# Substitutions in a minibinder against Listeria YuzD

The target is the disulfide oxidoreductase YuzD from Listeria.

Target sequence: MDRKVGNKMTEAVTIYVYGSSIPCASCVGAPSSKETEEWLRAAIRRKFPEQSFRVTYVDIFDPPNQQETRQLAEKIVEEDYIYPVIVVDNEVVAEGNPRLKDIYAIMLDRGYIAQPS

Starting binder sequence: SPKLLRMIAAVLNMAENYRENPRLTSLMLASFLRQILDAFEAKGFSEEDIETVRKFIKRAENGEDLEKIFKDLDDFLKRVEERLKNQ

Computed backbone of the complex, before any changes:
Amino acid sequence: MDRKVGNKMTEAVTIYVYGSSIPCASCVGAPSSKETEEWLRAAIRRKFPEQSFRVTYVDIFDPPNQQETRQLAEKIVEEDYIYPVIVVDNEVVAEGNPRLKDIYAIMLDRGYIAQPS
Amino acid sequence: SPKLLRMIAAVLNMAENYRENPRLTSLMLASFLRQILDAFEAKGFSEEDIETVRKFIKRAENGEDLEKIFKDLDDFLKRVEERLKNQ
């Protein structure tokens, strides 16, 4: 956050969805990382329609060439997290299936304005 | 906390969000239940518990109404959760 006076939000929030591109037998028929990303983006867009944000996928076994992202991907593998793993500000905020209200709370803390019910 | 308990929590959390995308939720549910089934078999759970999970997987794959599935599943998984925490 580069500025705080007069504006609670200086950059659009990016929510990272960490997942695996490696198939597993128990995962047959599971939603793709793209479908999970689209679901989360649609839910957040509906709740916060007036401000931009991003939802981005990270492949845990082929992460972008950035040190912090690679270190987090390694930690997620080592600690046997349940995929997908949801990350904001390089911190894990959910594993498996996120509770939408927890994601909404993060957005509210960043100054996003929620659409009434 | 043990991975099985975290898997159970993830499934119970789906009951809060499934209306946003029921088709996606059915796919996630079937996949997570298969992982729970694998854990039940590895840990020597009763054949009754194993068959109950198999039936939930079939209900999800057959497109049964998720409200009905989650109502029954909540009861079952919370009982399993209590047993695991009391061991």

Every structure and outcome here is computed, with nothing measured in an assay.

## S31K and D38E

What do S31K and D38E in the binder do to the interaction with the target?

Prediction: They loosen it greatly.

In the starting design, the baseline for now, both positions lie on helix 2 and hydrogen-bond to the target's S26, with S31 reaching its backbone and also resting against the target's A30. The variant cannot be placed reliably. Longer side chains may not fit here, though either substitution could be responsible.

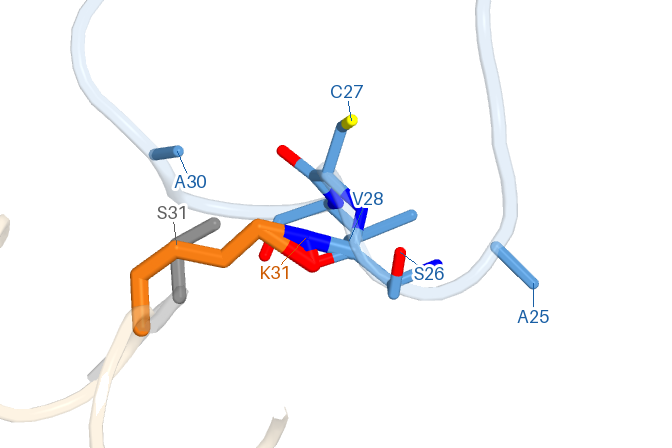
S31K near the target's S26, V28 and A30, with the old side chain gray, the new one orange and target residues blue. Throughout, dashed lines are the polar contacts of just the one model drawn; a bond that most other predictions lack is treated as absent in the text.

## N21T and L27I

Is the variant with N21T and L27I affinity-enhancing, affinity-reducing or neutral?

Prediction: Affinity-reducing.

Locally, little seems amiss. In the binder's loop, T21 keeps asparagine's contact with the target's W39 and adds a hydrogen bond to it, while I27 sits against the target's P31 as leucine does. However, the binder's R23 loses its salt bridge to the target's E35, and R34 its hydrogen bond to the target's V28 backbone. These losses along helix 2 may explain the decline.

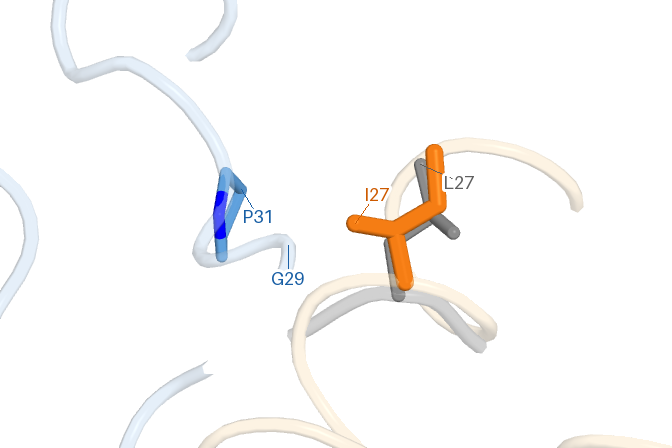
L27I beside the target's G29 and P31.

## N17D

Does N17D impair binding to the target?

Prediction: No, it improves binding.

On helix 1, N17 touches the target's L100 and hydrogen-bonds to the backbone of P98. Aspartate bonds to the L100 backbone instead and also reaches the target's W39. A carboxylate is a good acceptor for a backbone NH, which may outweigh the loss of the binder's R23 salt bridge and some packing on the target's P31. N17D joins the baseline.

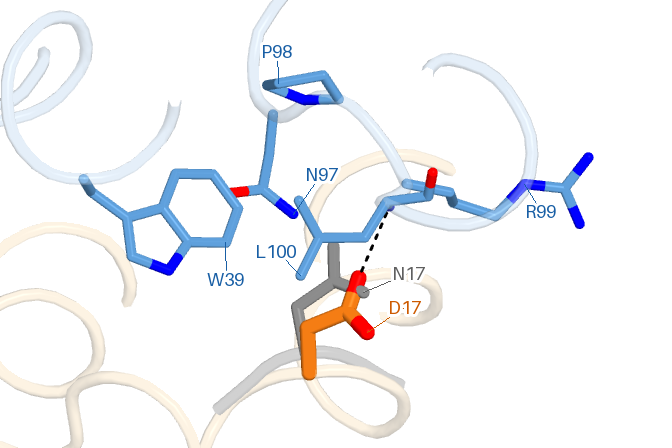
N17D among the target's W39, P98 and L100.

## P2G

Does P2G reduce the binder's affinity for the target?

Prediction: No, affinity seems steady.

Neither proline nor glycine makes lasting contact with the target from this spot ahead of helix 1. The binder's N13 picks up hydrogen bonds to the target's N97, with no evident benefit. The baseline keeps proline.

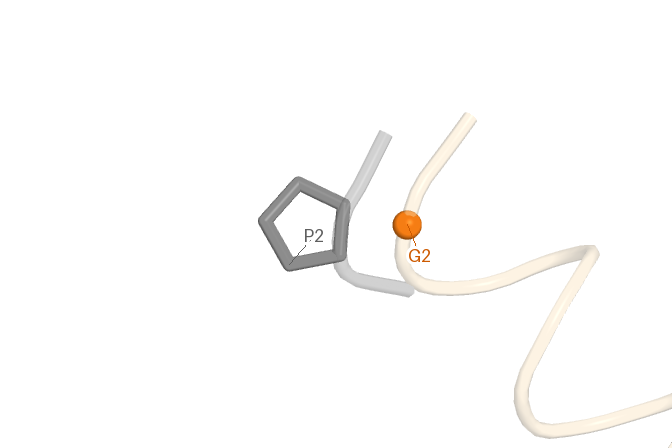
P2G, with no target residue close enough to draw.

## R6Y and F32L

How do R6Y and F32L affect the interaction?

Prediction: They loosen it severely.

The binder's R6, on helix 1, forms a salt bridge with E95 on a target strand and touches I82. F32, on helix 2, lies against the target's A30, I82 and G96. The variant has no dependable binding pose. It gives up both a positive charge and a broad ring, and this pairing cannot separate their effects.

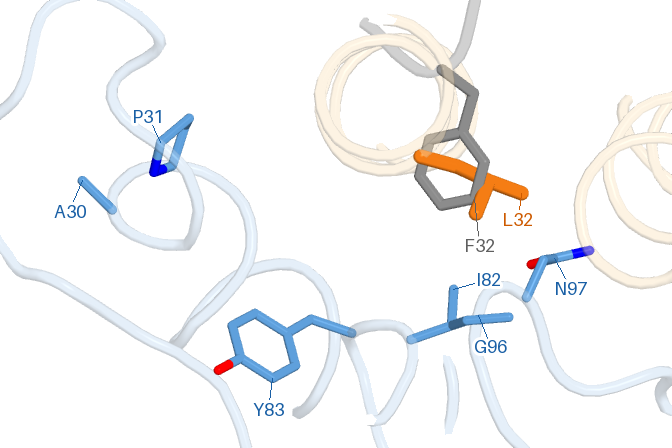
F32L near the target's A30, I82 and G96.

## A10V

Does A10V count as affinity-enhancing, affinity-reducing or neutral?

Prediction: Affinity-enhancing.

From helix 1, alanine only grazes the target's N97. Valine settles against both G96 and N97, and the binder's F32 gains contact with N97 too. Glycine has no side chain, so the target's G96 plausibly leaves a shallow space that valine fills better. The baseline now carries N17D and A10V.

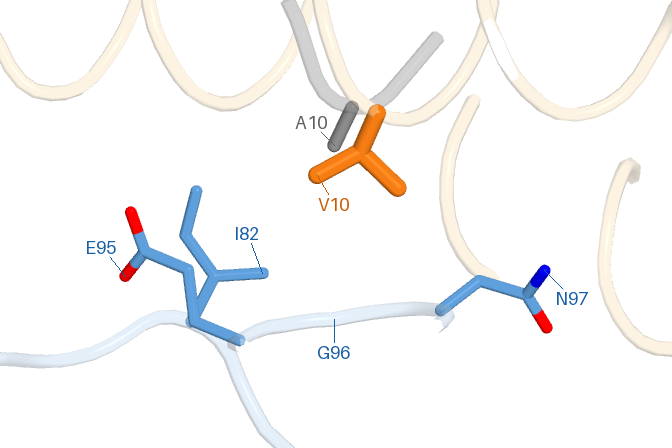
A10V facing the target's G96 and N97.

## K3R and V10Y

Do K3R and V10Y impair binding?

Prediction: Yes, binding is badly impaired.

At the start of helix 1, K3 forms a salt bridge with the target's D80 and leans on I82, while V10 covers the target's G96 and N97. No convincing complex emerges for the variant. Arginine preserves the charge, so the much bulkier tyrosine is the likelier culprit, although the two change together.

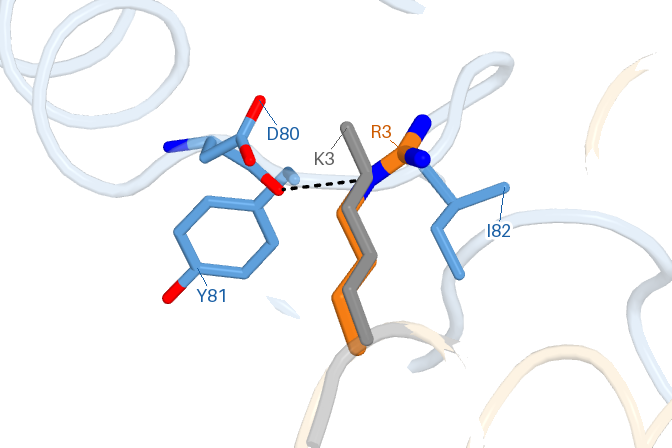
K3R beside the target's D80, Y81 and I82.

## R6F

Does R6F lower affinity for the target?

Prediction: Yes, affinity seems to fall steeply.

In the current baseline, R6 pairs with the target's E95 and hydrogen-bonds to the backbone of D80. Phenylalanine can do neither, and the variant's position on the target becomes uncertain. This suggests that the site depends on arginine's charged, hydrogen-bonding tip.

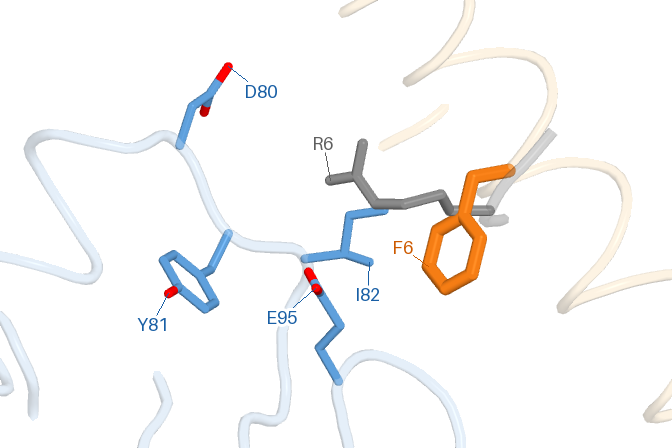
R6F near the target's D80, I82 and E95.

## V10F

What does V10F do to the interaction?

Prediction: It loosens it drastically.

Valine fits against the target's G96 and N97, but with phenylalanine there is no trustworthy pose. The space probably accommodates a small branched group and cannot take a ring. That reading fits both the gain over alanine and the poor result for the variant containing V10Y.

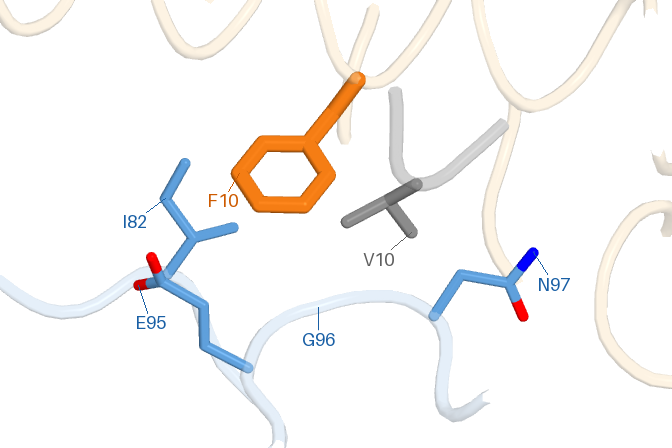
V10F facing the target's E95, G96 and N97.

## D17K

Is D17K affinity-enhancing, affinity-reducing or neutral?

Prediction: Strongly affinity-reducing.

The binder's D17 nestles against the target's W39 and L100 and hydrogen-bonds to the L100 backbone. The lysine variant finds no reliable placement. Lysine is longer, cannot accept a hydrogen bond and brings positive charge near the target's R99. The site appears to suit a short acceptor, aspartate more than asparagine.

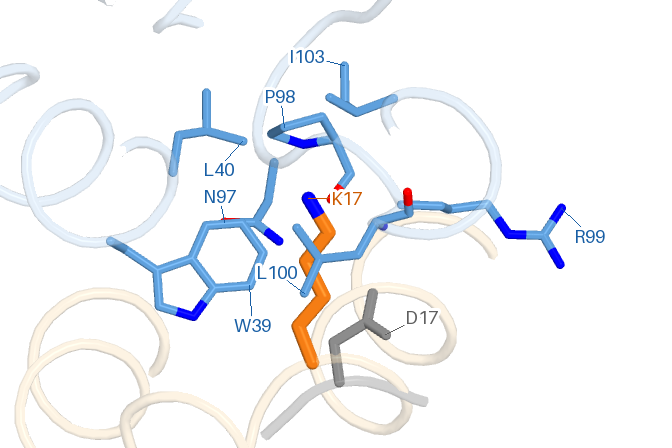
D17K laid onto the earlier design's pose, near the target's W39, R99 and L100.

## L24Y and F32H

Is binding impaired by L24Y and F32H?

Prediction: No, binding improves.

On helix 2, L24 rests against the target's E35, E38 and W39. Tyrosine spans the target's P31, E35, T36 and W39 and hydrogen-bonds to T36 and N97, linking a helix and a loop. H32 keeps only G96 of phenylalanine's target partners, I82, G96 and N97. The binder's M28 also trades the target's W39 for P84.

Tyrosine's combination of ring and hydroxyl is an appealing explanation, but neither substitution is tested alone. Both enter the baseline, alongside N17D and A10V.

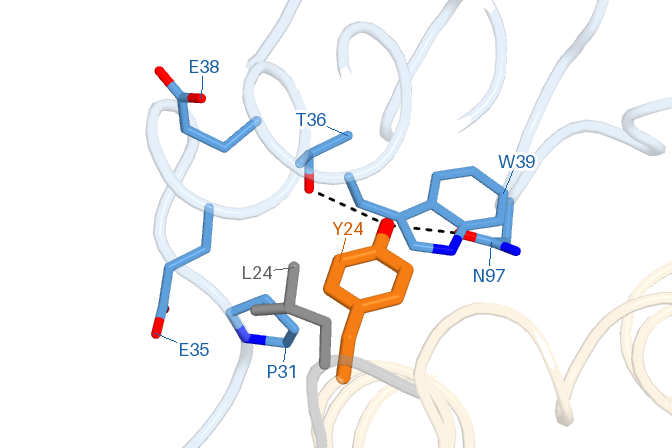
L24Y among the target's P31, T36, W39 and N97.

## K3F and Y24I

Do K3F and Y24I reduce affinity?

Prediction: Yes, affinity seems to decrease.

F3 still touches the target's D80, but lacks lysine's salt bridge and its contact with I82. I24 retains only the target's P31, giving up tyrosine's hydrogen bonds and wider packing. The binder shifts on the target, and V10 slides from the target's G96 to I82. Either loss of polar anchoring could contribute.

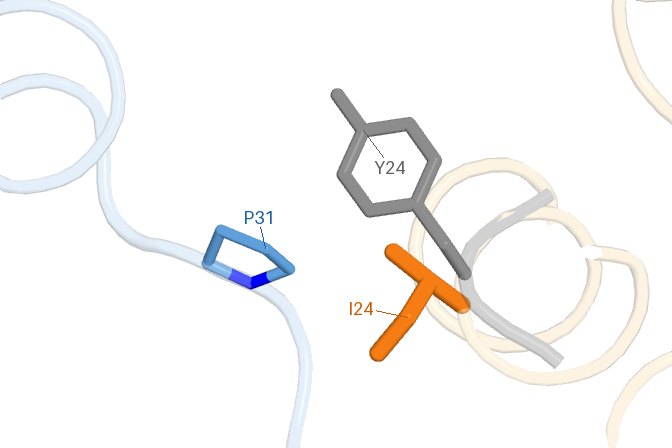
Y24I by the target's P31, with the old binder laid onto the new pose.

## K3N

What happens to the interaction with K3N?

Prediction: It loosens substantially.

Short, neutral asparagine only brushes the target's E79 and D80, where lysine has a salt bridge to D80 and packs against I82. Further along helix 1, R6 loses packing on the target's E95, V10 on G96 and N13 on R99. Lysine's reach and charge may help hold this helix in place.

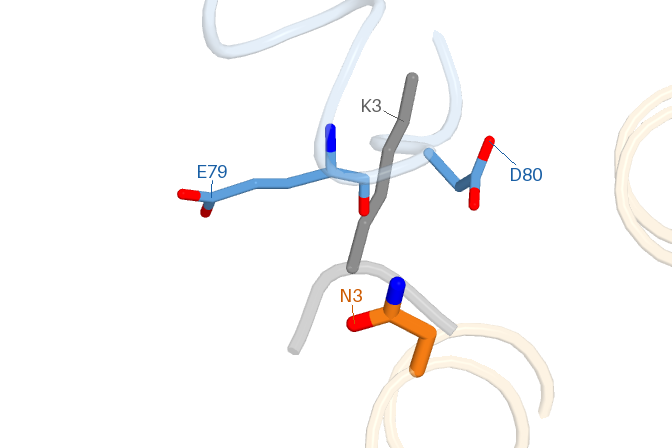
K3N near the target's E79 and D80, with the old binder laid onto the new pose.

## R6Y

On its own, is R6Y affinity-enhancing, affinity-reducing or neutral?

Prediction: Affinity-reducing, by a wide margin.

Tyrosine packs against the target's I82 and E95 and even hydrogen-bonds to E95. Gone, though, are arginine's salt bridge and its bond to the target's D80 backbone, as well as the bond from the binder's Y24 to the target's N97. A neutral hydrogen bond seems a poor replacement for the charge pair.

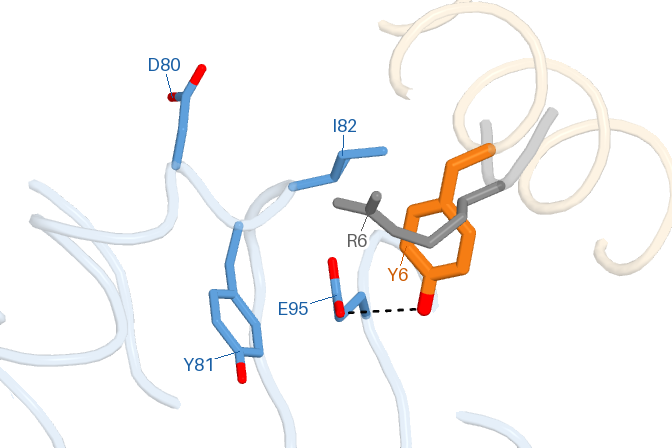
R6Y beside the target's D80, I82 and E95.

## R6E

Does R6E impair binding?

Prediction: Yes, binding is impaired.

Glutamate replaces the salt bridge with a negative charge close to the target's E95, and the binder's Y24 again loses its bond to N97. The binder's K3 now hydrogen-bonds to the target's D80 backbone, perhaps compensating in part. The drop is milder than with either aromatic residue, so charge alone cannot explain this position.

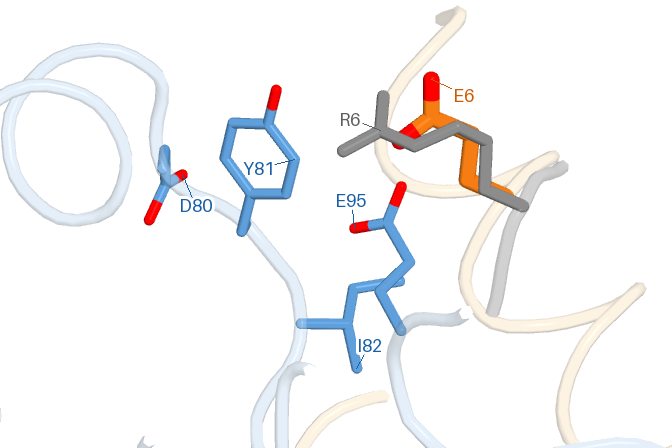
R6E near the target's D80 and E95.

## E16R

Does E16R cost the binder affinity?

Prediction: Yes, affinity seems to drop sharply.

E16, on helix 1, forms a salt bridge with the target's R99, whereas arginine finds no steady partner. The binder moves, and although its D17 takes up a salt bridge with R99, K3 loses packing on the target's D80 and I82, and R6 on E95. Reversing this charge appears to unsettle the helix well beyond the substitution.

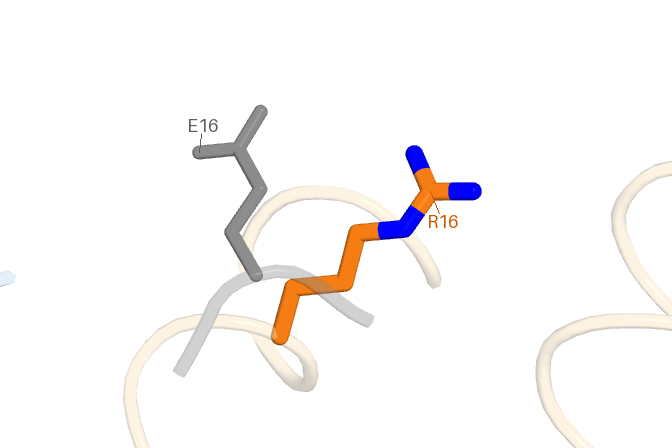
E16R with the old binder laid onto the new pose and no target residue close enough to draw.

## M7L

What does M7L do to the interaction?

Prediction: Nothing notable; the interaction holds.

Methionine and leucine both pack against the target's I82 from helix 1, so either hydrophobic side chain seems adequate. New contacts from the binder's V10 to the target's E95, and from E16 to the target's K101, bring no clear gain. The baseline keeps methionine.

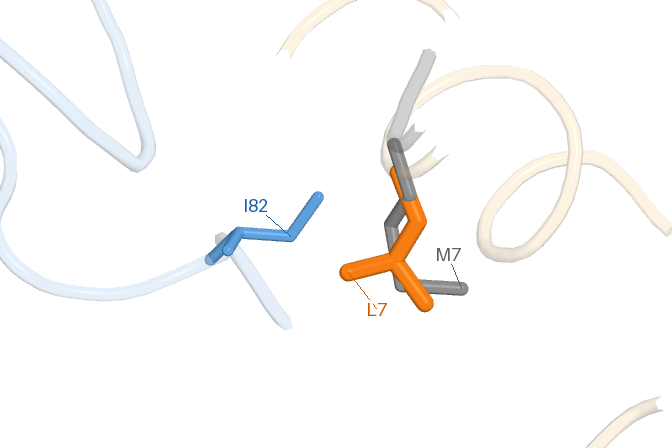
M7L against the target's I82.

## The final design

The best design carries A10V, N17D, L24Y and F32H. It is predicted to bind far better than the starting design, with a confidently modelled interface.

Final binder sequence: SPKLLRMIAVVLNMAEDYRENPRYTSLMLASHLRQILDAFEAKGFSEEDIETVRKFIKRAENGEDLEKIFKDLDDFLKRVEERLKNQ

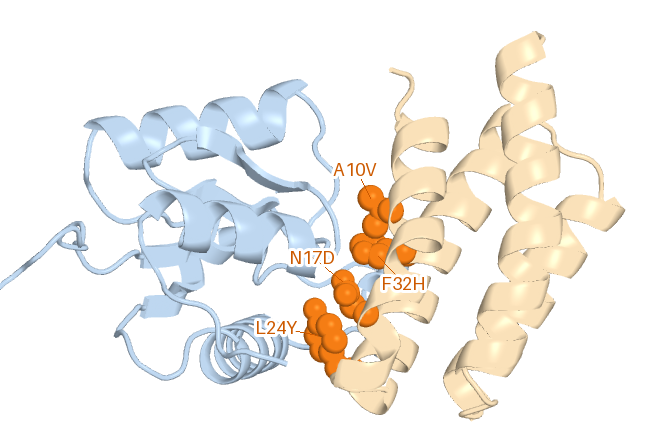
The whole final complex, with the target pale blue, the binder pale orange and side chains that differ from the start as orange spheres.

## What YuzD wants from a binder

Along the binder's helix 1, the predictions favor long, positive side chains at K3 and R6, facing the target's D80 and E95, and a negative one at E16, facing R99. Between them, they favor valine at position 10 over the target's G96, and accept methionine or leucine at position 7 against I82. Position 17 does best with aspartate bonded to the target's L100 backbone.

On helix 2, the predictions favor Y24 and H32 as a pair, with tyrosine packing between the target's P31 and W39 and hydrogen-bonding to T36 and N97. The binder's E20 also pairs with the target's R46, though no variant tests it.

The predictions argue against rings at binder positions 6 and 10, charge reversals at 6, 16 and 17, and a short neutral residue at 3. They also disfavor S31K with D38E, and N21T with L27I, on evidence that applies only to each pair.